Student: Let's start with the two sequences. The target is a putative regulator protein, possibly just one domain of it.
Target: MYQSELLDAYKKAKNYVQDKQIAHDLNVNASRISEMRKGRRYISDSEAVFLAENSGIDPEIALLGCHADRNENPHIKGMWENIAKKV
The binder is a minibinder of 92 residues.
Starting design: DSERILEDLRSKRRILRIIYRLLRKGIISAKDAIEYLRSVIEKLKDMPRDFNREARRYMRAIKFIIRRILRRVAKENPGEAREVFELLDELD

The two are predicted to dock like this:
Amino acid sequence: MYQSELLDAYKKAKNYVQDKQIAHDLNVNASRISEMRKGRRYISDSEAVFLAENSGIDPEIALLGCHADRNENPHIKGMWENIAKKV
Amino acid sequence: DSERILEDLRSKRRILRIIYRLLRKGIISAKDAIEYLRSVIEKLKDMPRDFNREARRYMRAIKFIIRRILRRVAKENPGEAREVFELLDELD
Repeated sequence: MYQSELLDAYKKAKNYVQDKQIAHDLNVNASRISEMRKGRRYISDSEAVFLAENSGIDPEIALLGCHADRNENPHIKGMWENIAKKV
Repeated sequence: DSERILEDLRSKRRILRIIYRLLRKGIISAKDAIEYLRSVIEKLKDMPRDFNREARRYMRAIKFIIRRILRRVAKENPGEAREVFELLDELD
């Protein structure tokens, strides 16, 4: 899932060791981060922009990637993932 | 749940604006845009009808952007664009 990759990029950019450090920065419970990684809860647009801006990622790329995670159609999901790589 | 509906509509509007810009730049094809628009319209049909005033404003903006995209792609894909216009009109 793109969401997990975005969280990993943020974690690396901050030199964090634990996901609870991400949860603190987003003002959410640590369990919320676990749910995001498993696809049980989606990252909001504002959260995606925050993570991207602090990870050196174009916020529009992060928004497209997180949008791809919400799409049930594998063909459409793959299409948006390819577009996110180009831009 | 009114706030969830509003946030979903704001997100759809934002993504459609990005898609329109990428279509104009030639980064995405008319065929890809049409396929995505079918998916969006189907999801909008499944949404609850309990719209407040602000949600209706966002819905109008979303429909406007979809029509702009469709008018642009109709030059290359007139039959498919017409089909999607009809789907959008059913939402009204």
Where do they meet?

Tutor: On the target, the site is mostly helical: Asp45, Glu60, Leu63, Leu64, His67, Arg70, His75, Ile76, Met79, Asn82, Ile83 and Lys86, with Asn71 and Asn73 in loops. So there is a greasy stretch with acidic residues near it and polar loop residues beside it. The binder reaches it with helix 1, helix 2 and the loop between them. On helix 1, binder Arg14 and Arg21 form salt bridges with target Asp45 and Glu60, while binder Ile15 and Ile18 pack against the leucines. On helix 2, binder Tyr36 lies against target His67, Ile76 and Met79. These structures are computed, and so is every verdict on binding: each is a prediction read from a modelled interface, not a measurement.

Student: The starting design is our first reference, then. Is valine in place of Ile15 tolerated without loss of affinity?

Tutor: Yes, tolerated, with predicted affinity about unchanged, so the reference stays as it is. In helix 1, Ile15 packs on target Leu63, Leu64 and His67; Val15 keeps only His67. Elsewhere, binder Leu22 picks up target Ile83 and Ser39 hydrogen-bonds to target Asn71. Valine is still greasy, only slightly smaller, which may be why little changes.

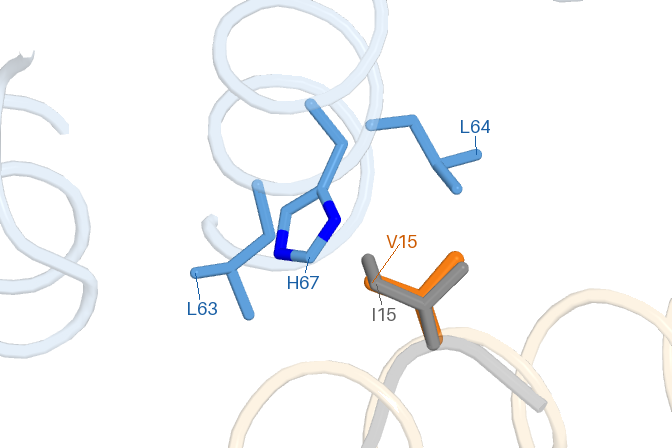
Valine in place of binder Ile15 (old side chain gray, new one orange), with target Leu63, Leu64 and His67 in blue. Here and below, any dashes link polar atoms that lie close in one sampled model; only those that persist from model to model count as bonds in the text.

Student: Next on helix 1, rate tyrosine in place of Ile19 as positive, negative, or null for affinity.

Tutor: Negative, most likely, and the reference stands. Ile19 has no lasting contact with the target here, and the model of the variant is too uncertain to show what Tyr19 does. Tyrosine is larger and carries a polar hydroxyl, so it may simply fit poorly, but the contacts cannot confirm that.

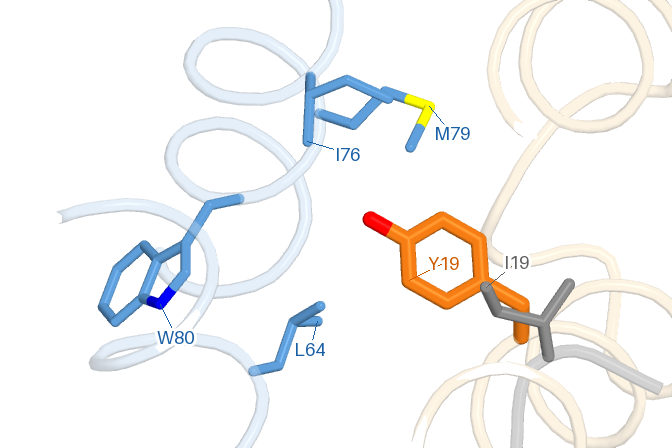
Tyrosine in place of binder Ile19, with target Leu64, Ile76, Met79 and Trp80.

Student: If we swap in the variant with proline in place of Lys43, on helix 2, does the binder hold onto the target any differently?

Tutor: Not really; the prediction is about the same as before, and the reference is kept. Lys43 only grazes target Asn71, and Pro43 has no stable contact at all. With so little touching the target to begin with, there is probably little to lose.

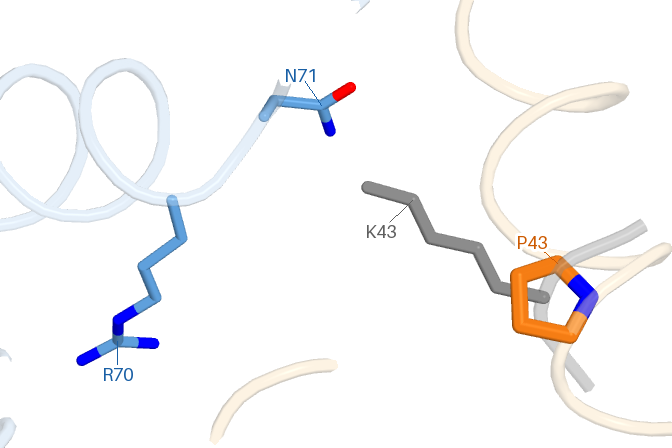
Proline in place of binder Lys43, with target Arg70 and Asn71.

Student: Hypothetically, would asparagine in place of Ser39 make this binder worse at binding the target or better?

Tutor: Worse, by prediction, so Ser39 stays in the reference. In helix 2, Ser39 makes no steady contact with the target, whereas Asn39 packs on target Ile76. That is a contact gained, yet the prediction falls. One possible reason is that a polar amide is a poor partner for a greasy isoleucine.

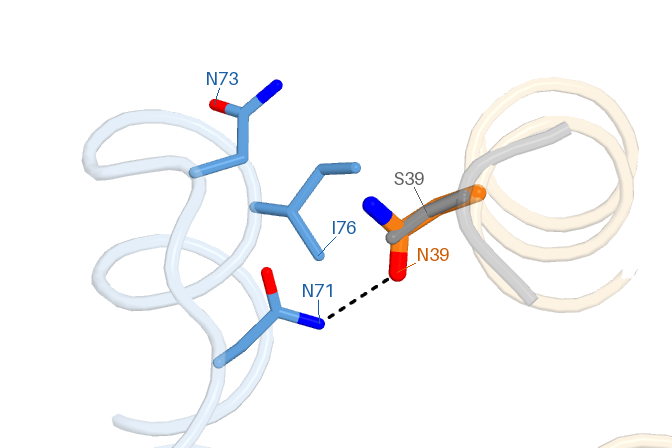
Asparagine in place of binder Ser39, with target Asn71, Asn73 and Ile76.

Student: Back to position 15. Quick sanity check on alanine in place of Ile15: gain, loss, or wash?

Tutor: Loss, and a large one in the prediction; the reference keeps Ile15. The isoleucine packs on target Leu63, Leu64 and His67, while the alanine variant gives no trustworthy interface to read. Alanine is much smaller than isoleucine or valine, so it likely leaves too little greasy surface here.

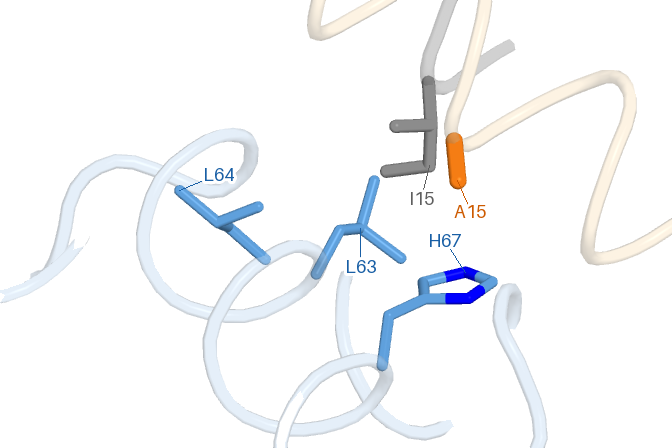
Alanine in place of binder Ile15, with target Leu63, Leu64 and His67.

Student: Now three substitutions in one variant: tryptophan in place of Lys12, asparagine in place of Ser39, and lysine in place of Ala61. What's the binding outcome?

Tutor: An improvement, by prediction, so all three carry forward in a new reference. None of the original residues has a steady contact with the target. Trp12, on helix 1, now lightly touches target His67; Asn39 packs on target Ile76; Lys61, on helix 3, still has no steady contact. The gain belongs to the set. Asn39 alone was predicted to hurt the starting design, and the other two have not been tested separately.

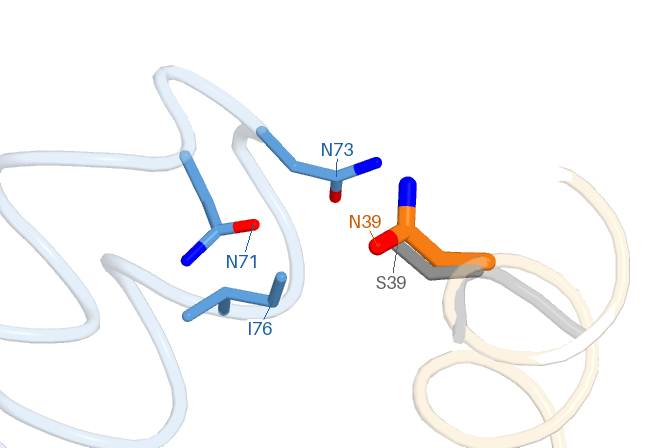
Asparagine in place of binder Ser39, one of three substitutions in this variant, with target Asn71, Asn73 and Ile76.

Student: On that new reference, is histidine in place of Arg21 tolerated without loss of affinity?

Tutor: No, affinity is predicted to drop heavily, and Arg21 stays. On helix 1, Arg21 forms a salt bridge with target Glu60; for His21 the model settles on no dependable arrangement. Histidine is shorter and often uncharged, so it is probably a weak replacement opposite an acidic residue.

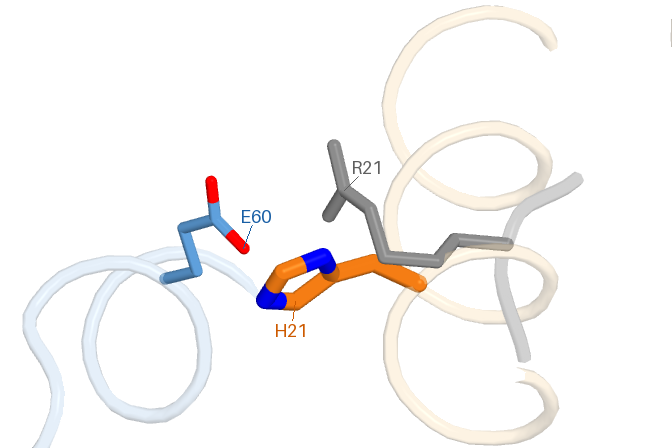
Histidine in place of binder Arg21, with target Glu60.

Student: Rate tryptophan in place of Ile18 as positive, negative, or null for affinity.

Tutor: Negative, most likely, and strongly so; the reference is unchanged. Ile18, also on helix 1, packs on target Glu60, Leu63 and Leu64. The modelled pose with Trp18 is not reliable enough to list contacts. Tryptophan is greasy too, so its much greater bulk is the likelier problem.

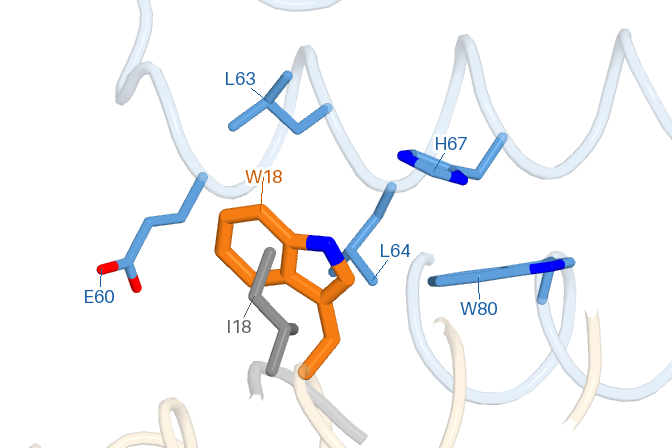
Tryptophan in place of binder Ile18, with target Glu60, Leu63, Leu64, His67 and Trp80.

Student: Position 43 again. If we swap in the variant with isoleucine in place of Lys43, does the binder hold onto the target any differently?

Tutor: Yes, it is predicted to hold on far better, and Ile43 joins the reference. Where Lys43 only grazes target Asn71, Ile43 packs on target Asn73 and Ile76. Binder Trp12 now packs on target Ile76, and Asn39 hydrogen-bonds to target Asn73 and packs on His75. Two contacts disappear: binder Asp32 with target Met79, and the Tyr36 hydrogen bond to His67. A greasy side chain probably suits target Ile76 better than a charged one.

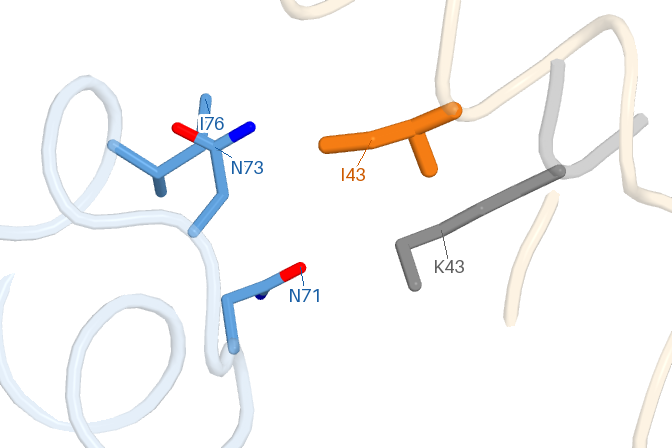
Isoleucine in place of binder Lys43, with target Asn71, Asn73 and Ile76.

Student: The surroundings have changed, so hypothetically, would tyrosine in place of Ile19 make this binder worse at binding the target or better?

Tutor: Worse, again by prediction, so Ile19 remains. This time the contacts are readable: Ile19 lightly touches target Leu64, Met79 and Ile83, and Tyr19 packs firmly on all three. But binder Trp12 loses target Ile76, and binder Ile28 loses Met79. The larger side chain may be gaining its contacts at its neighbours' expense.

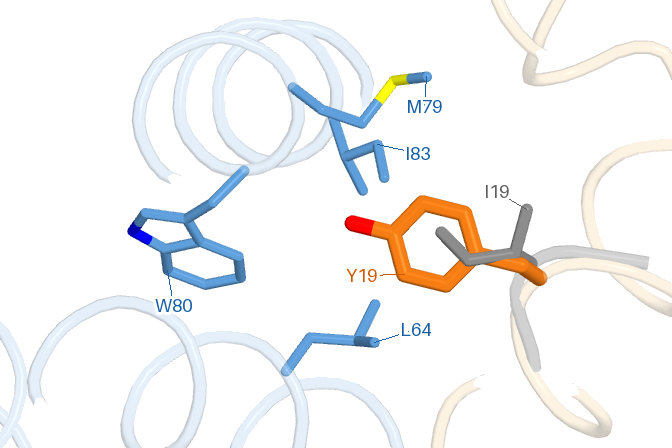
Tyrosine in place of binder Ile19 in the later reference, with target Leu64, Met79, Trp80 and Ile83.

Student: Quick sanity check on glutamine in place of Tyr36: gain, loss, or wash?

Tutor: Loss, a large one in the prediction, and the reference keeps its tyrosine. On helix 2, Tyr36 packs on target Ile76 and Met79; Gln36 yields no interface model worth trusting. Glutamine is polar and has no aromatic ring, so it is likely a poor match for two greasy residues.

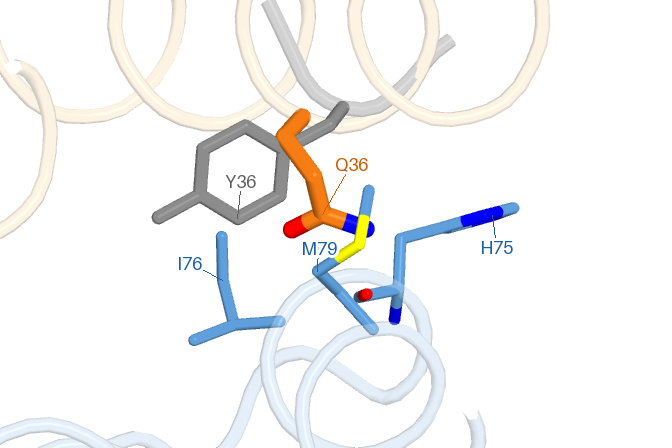
Glutamine in place of binder Tyr36, laid onto the earlier design's pose, with target His75, Ile76 and Met79.

Student: What's the binding outcome of glutamine in place of Arg14?

Tutor: A reduction, predicted to be severe, so Arg14 stays. This helix 1 residue forms a salt bridge with target Asp45. Glutamine is polar but uncharged, so it cannot replace that bridge, which probably accounts for much of the drop. The variant's own contacts are too uncertain to say more.

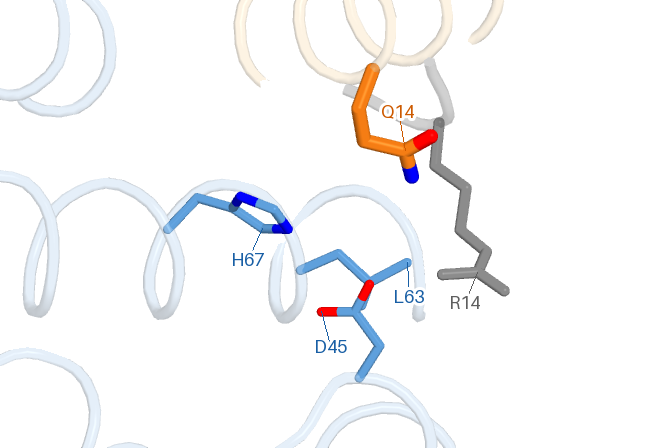
Glutamine in place of binder Arg14, with target Asp45, Leu63 and His67.

Student: Valine in place of Ile15 made little difference in the starting design. Is it tolerated without loss of affinity in the current reference?

Tutor: Yes, and predicted affinity even improves, so Val15 is carried forward. Ile15 packs on target Leu63, Leu64 and His67; Val15 keeps Leu64 and His67 and gives up Leu63. Meanwhile, binder Glu35 now packs on target His75. The slightly smaller side chain may settle better in these changed surroundings, though the contacts do not clearly explain the gain.

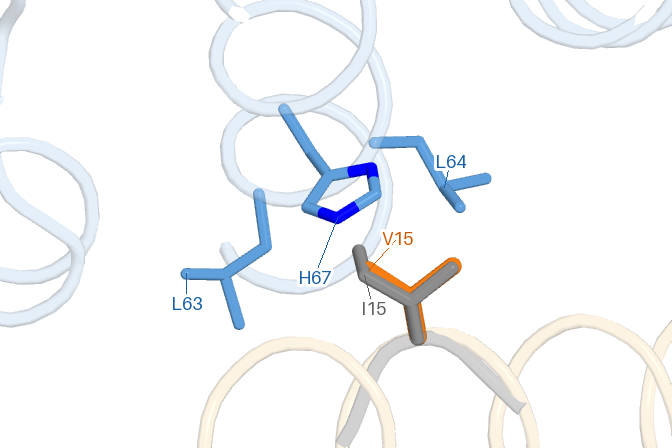
Valine in place of binder Ile15 in the later reference, with target Leu63, Leu64 and His67.

Student: Rate tryptophan in place of Leu22 as positive, negative, or null for affinity.

Tutor: Negative, most likely, and by a wide margin; Leu22 stays. It is a surprising case, because Leu22, on helix 1, packs only on target Ile83, while Trp22 packs on target Glu60, Ile61, Leu64 and Ile83 and hydrogen-bonds to Glu60. Other contacts come and go: binder Trp12 trades target Ile76 for Asn71, Ile19 gains Leu64, and Asp32 gains a salt bridge with Lys86. Binder Ile27, in the loop, loses both its backbone hydrogen bond to target Lys86 and its packing there. Tryptophan's bulk may disturb the neighbouring fit, but a contact tally alone would not foretell so large a drop.

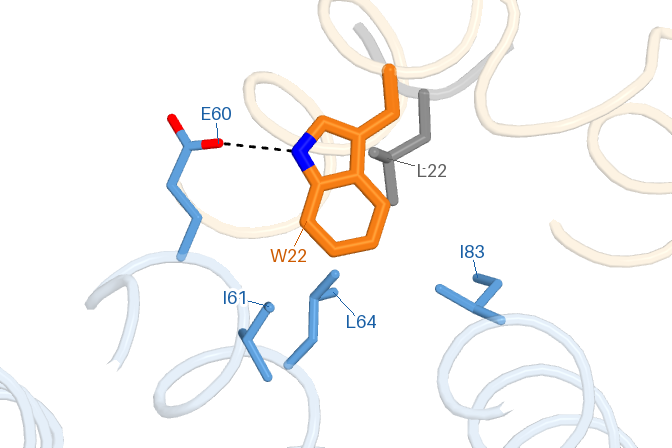
Tryptophan in place of binder Leu22, with target Glu60, Ile61, Leu64 and Ile83.

Student: If we swap in the variant with serine in place of Ile43, does the binder hold onto the target any differently?

Tutor: Yes, it is predicted to lose hold badly, and Ile43 stays. Ile43 packs on target Asn73 and Ile76, while Ser43 only brushes Asn71. Binder Trp12 also loses target Ile76, and Asn39 swaps target His75 for Ile76. Serine is small and polar, so it likely cannot supply the greasy contact that isoleucine does.

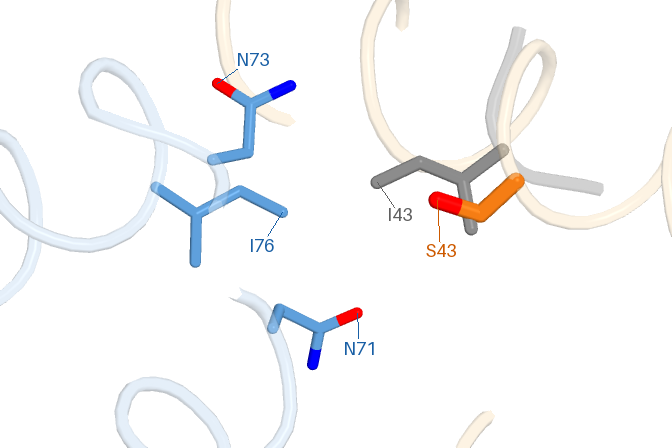
Serine in place of binder Ile43, with target Asn71, Asn73 and Ile76.

Student: Hypothetically, would leucine in place of Val40 make this binder worse at binding the target or better?

Tutor: Worse, and by a lot in the prediction; the reference keeps Val40. That is hard to explain from contacts, since Val40, on helix 2, only skims target Ile76 and the leucine variant has no reliable pose. Leucine is just as greasy but a little larger, so tight space is one possibility.

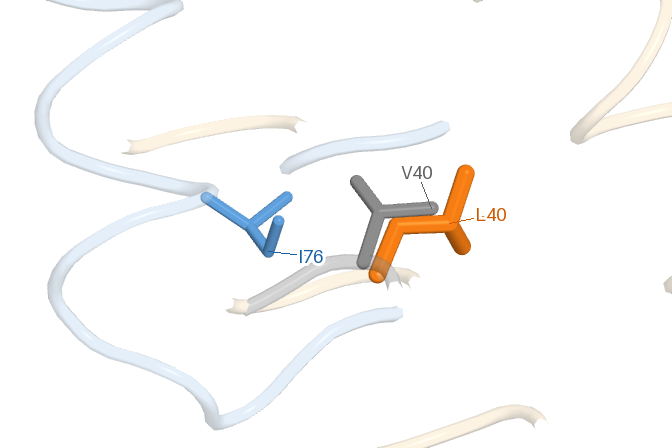
Leucine in place of binder Val40, laid onto the earlier design's pose, with target Ile76.

Student: Quick sanity check on valine in place of Tyr36: gain, loss, or wash?

Tutor: Loss, again a large predicted one, so Tyr36 remains. It packs on target Ile76 and Met79, and the valine variant offers no firm contacts to compare. Valine is greasy, unlike glutamine, but both lack the aromatic ring, which is probably what matters here.

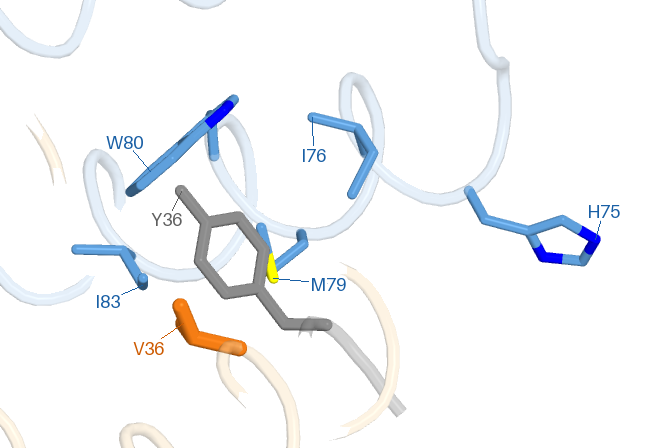
Valine in place of binder Tyr36, with target His75, Ile76, Met79, Trp80 and Ile83.

Student: What's the binding outcome of proline in place of Val40?

Tutor: A reduction, predicted to be large, and the reference keeps Val40. The valine merely skims target Ile76, so lost contact is a thin explanation, and the variant's pose is unreliable. Proline tends to disrupt helices, which may be the trouble, although proline at position 43 of the same helix was predicted to be harmless in the starting design.

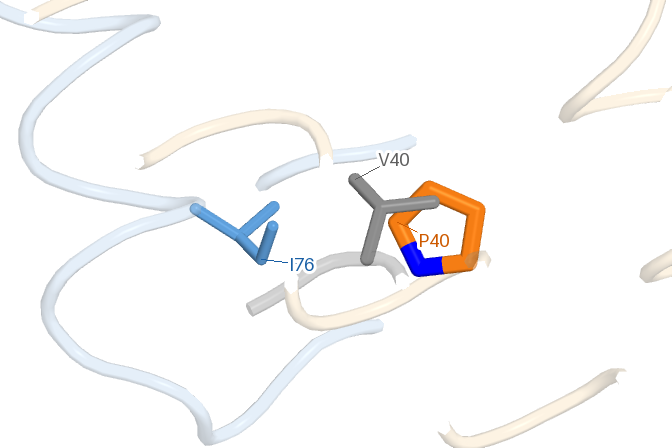
Proline in place of binder Val40, laid onto the earlier design's pose, with target Ile76.

Student: So which design is the overall best?

Tutor: The current reference, which carries Trp12, Val15, Asn39, Ile43 and Lys61. It is predicted to bind far better than the starting design.
Final design: DSERILEDLRSWRRVLRIIYRLLRKGIISAKDAIEYLRNVIEILKDMPRDFNREARRYMRKIKFIIRRILRRVAKENPGEAREVFELLDELD

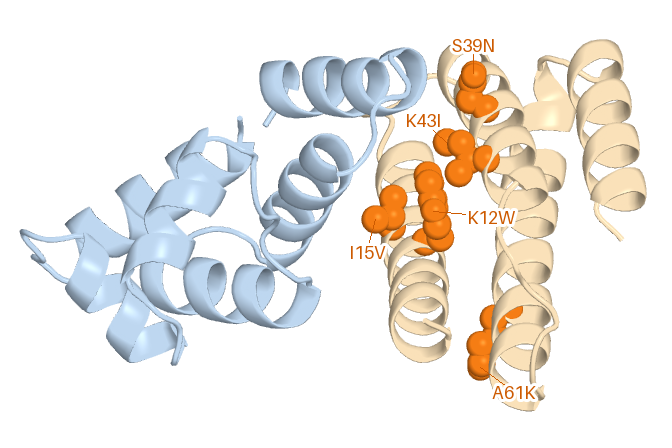
The whole final complex, target pale blue and binder pale orange, with the side chains that differ from the start as orange spheres.

Student: What does this target want from a binder, then?

Tutor: The predictions favor positive charge opposite the target's acidic residues: Arg14 for Asp45 and Arg21 for Glu60. Neither uncharged glutamine at 14 nor histidine at 21 is an adequate stand-in. Between them, the target's leucines call for greasy side chains of moderate size. Position 15 accepts isoleucine or valine, with valine favored only in the later reference, but not alanine. Position 18 favors isoleucine over tryptophan, position 19 isoleucine over tyrosine, and position 22 leucine over tryptophan.

On helix 2, the predictions favor an aromatic tyrosine at 36, against target Ile76 and Met79, and a greasy isoleucine at 43, beside Asn73 and Ile76. Lysine, proline and serine do not match it there. Valine at 40 is best left alone, even though its own contact is slight.

Some doubt remains. Trp12 and Asn39 both touch the target in the final model, but they arrived together with Lys61, so their separate worth is unknown, and Asn39 alone looked harmful at the start. Lys61 showed no steady contact when it came in. Binder Ser11, Ile27, Ile28 and Glu35 also make contacts, but were never varied.

Above all, avoid oversized side chains in the helix 1 packing, loss of charge at the two arginines, and judging a substitution by how many contacts it adds: Tyr19 and Trp22 both gained some and were still predicted to bind worse.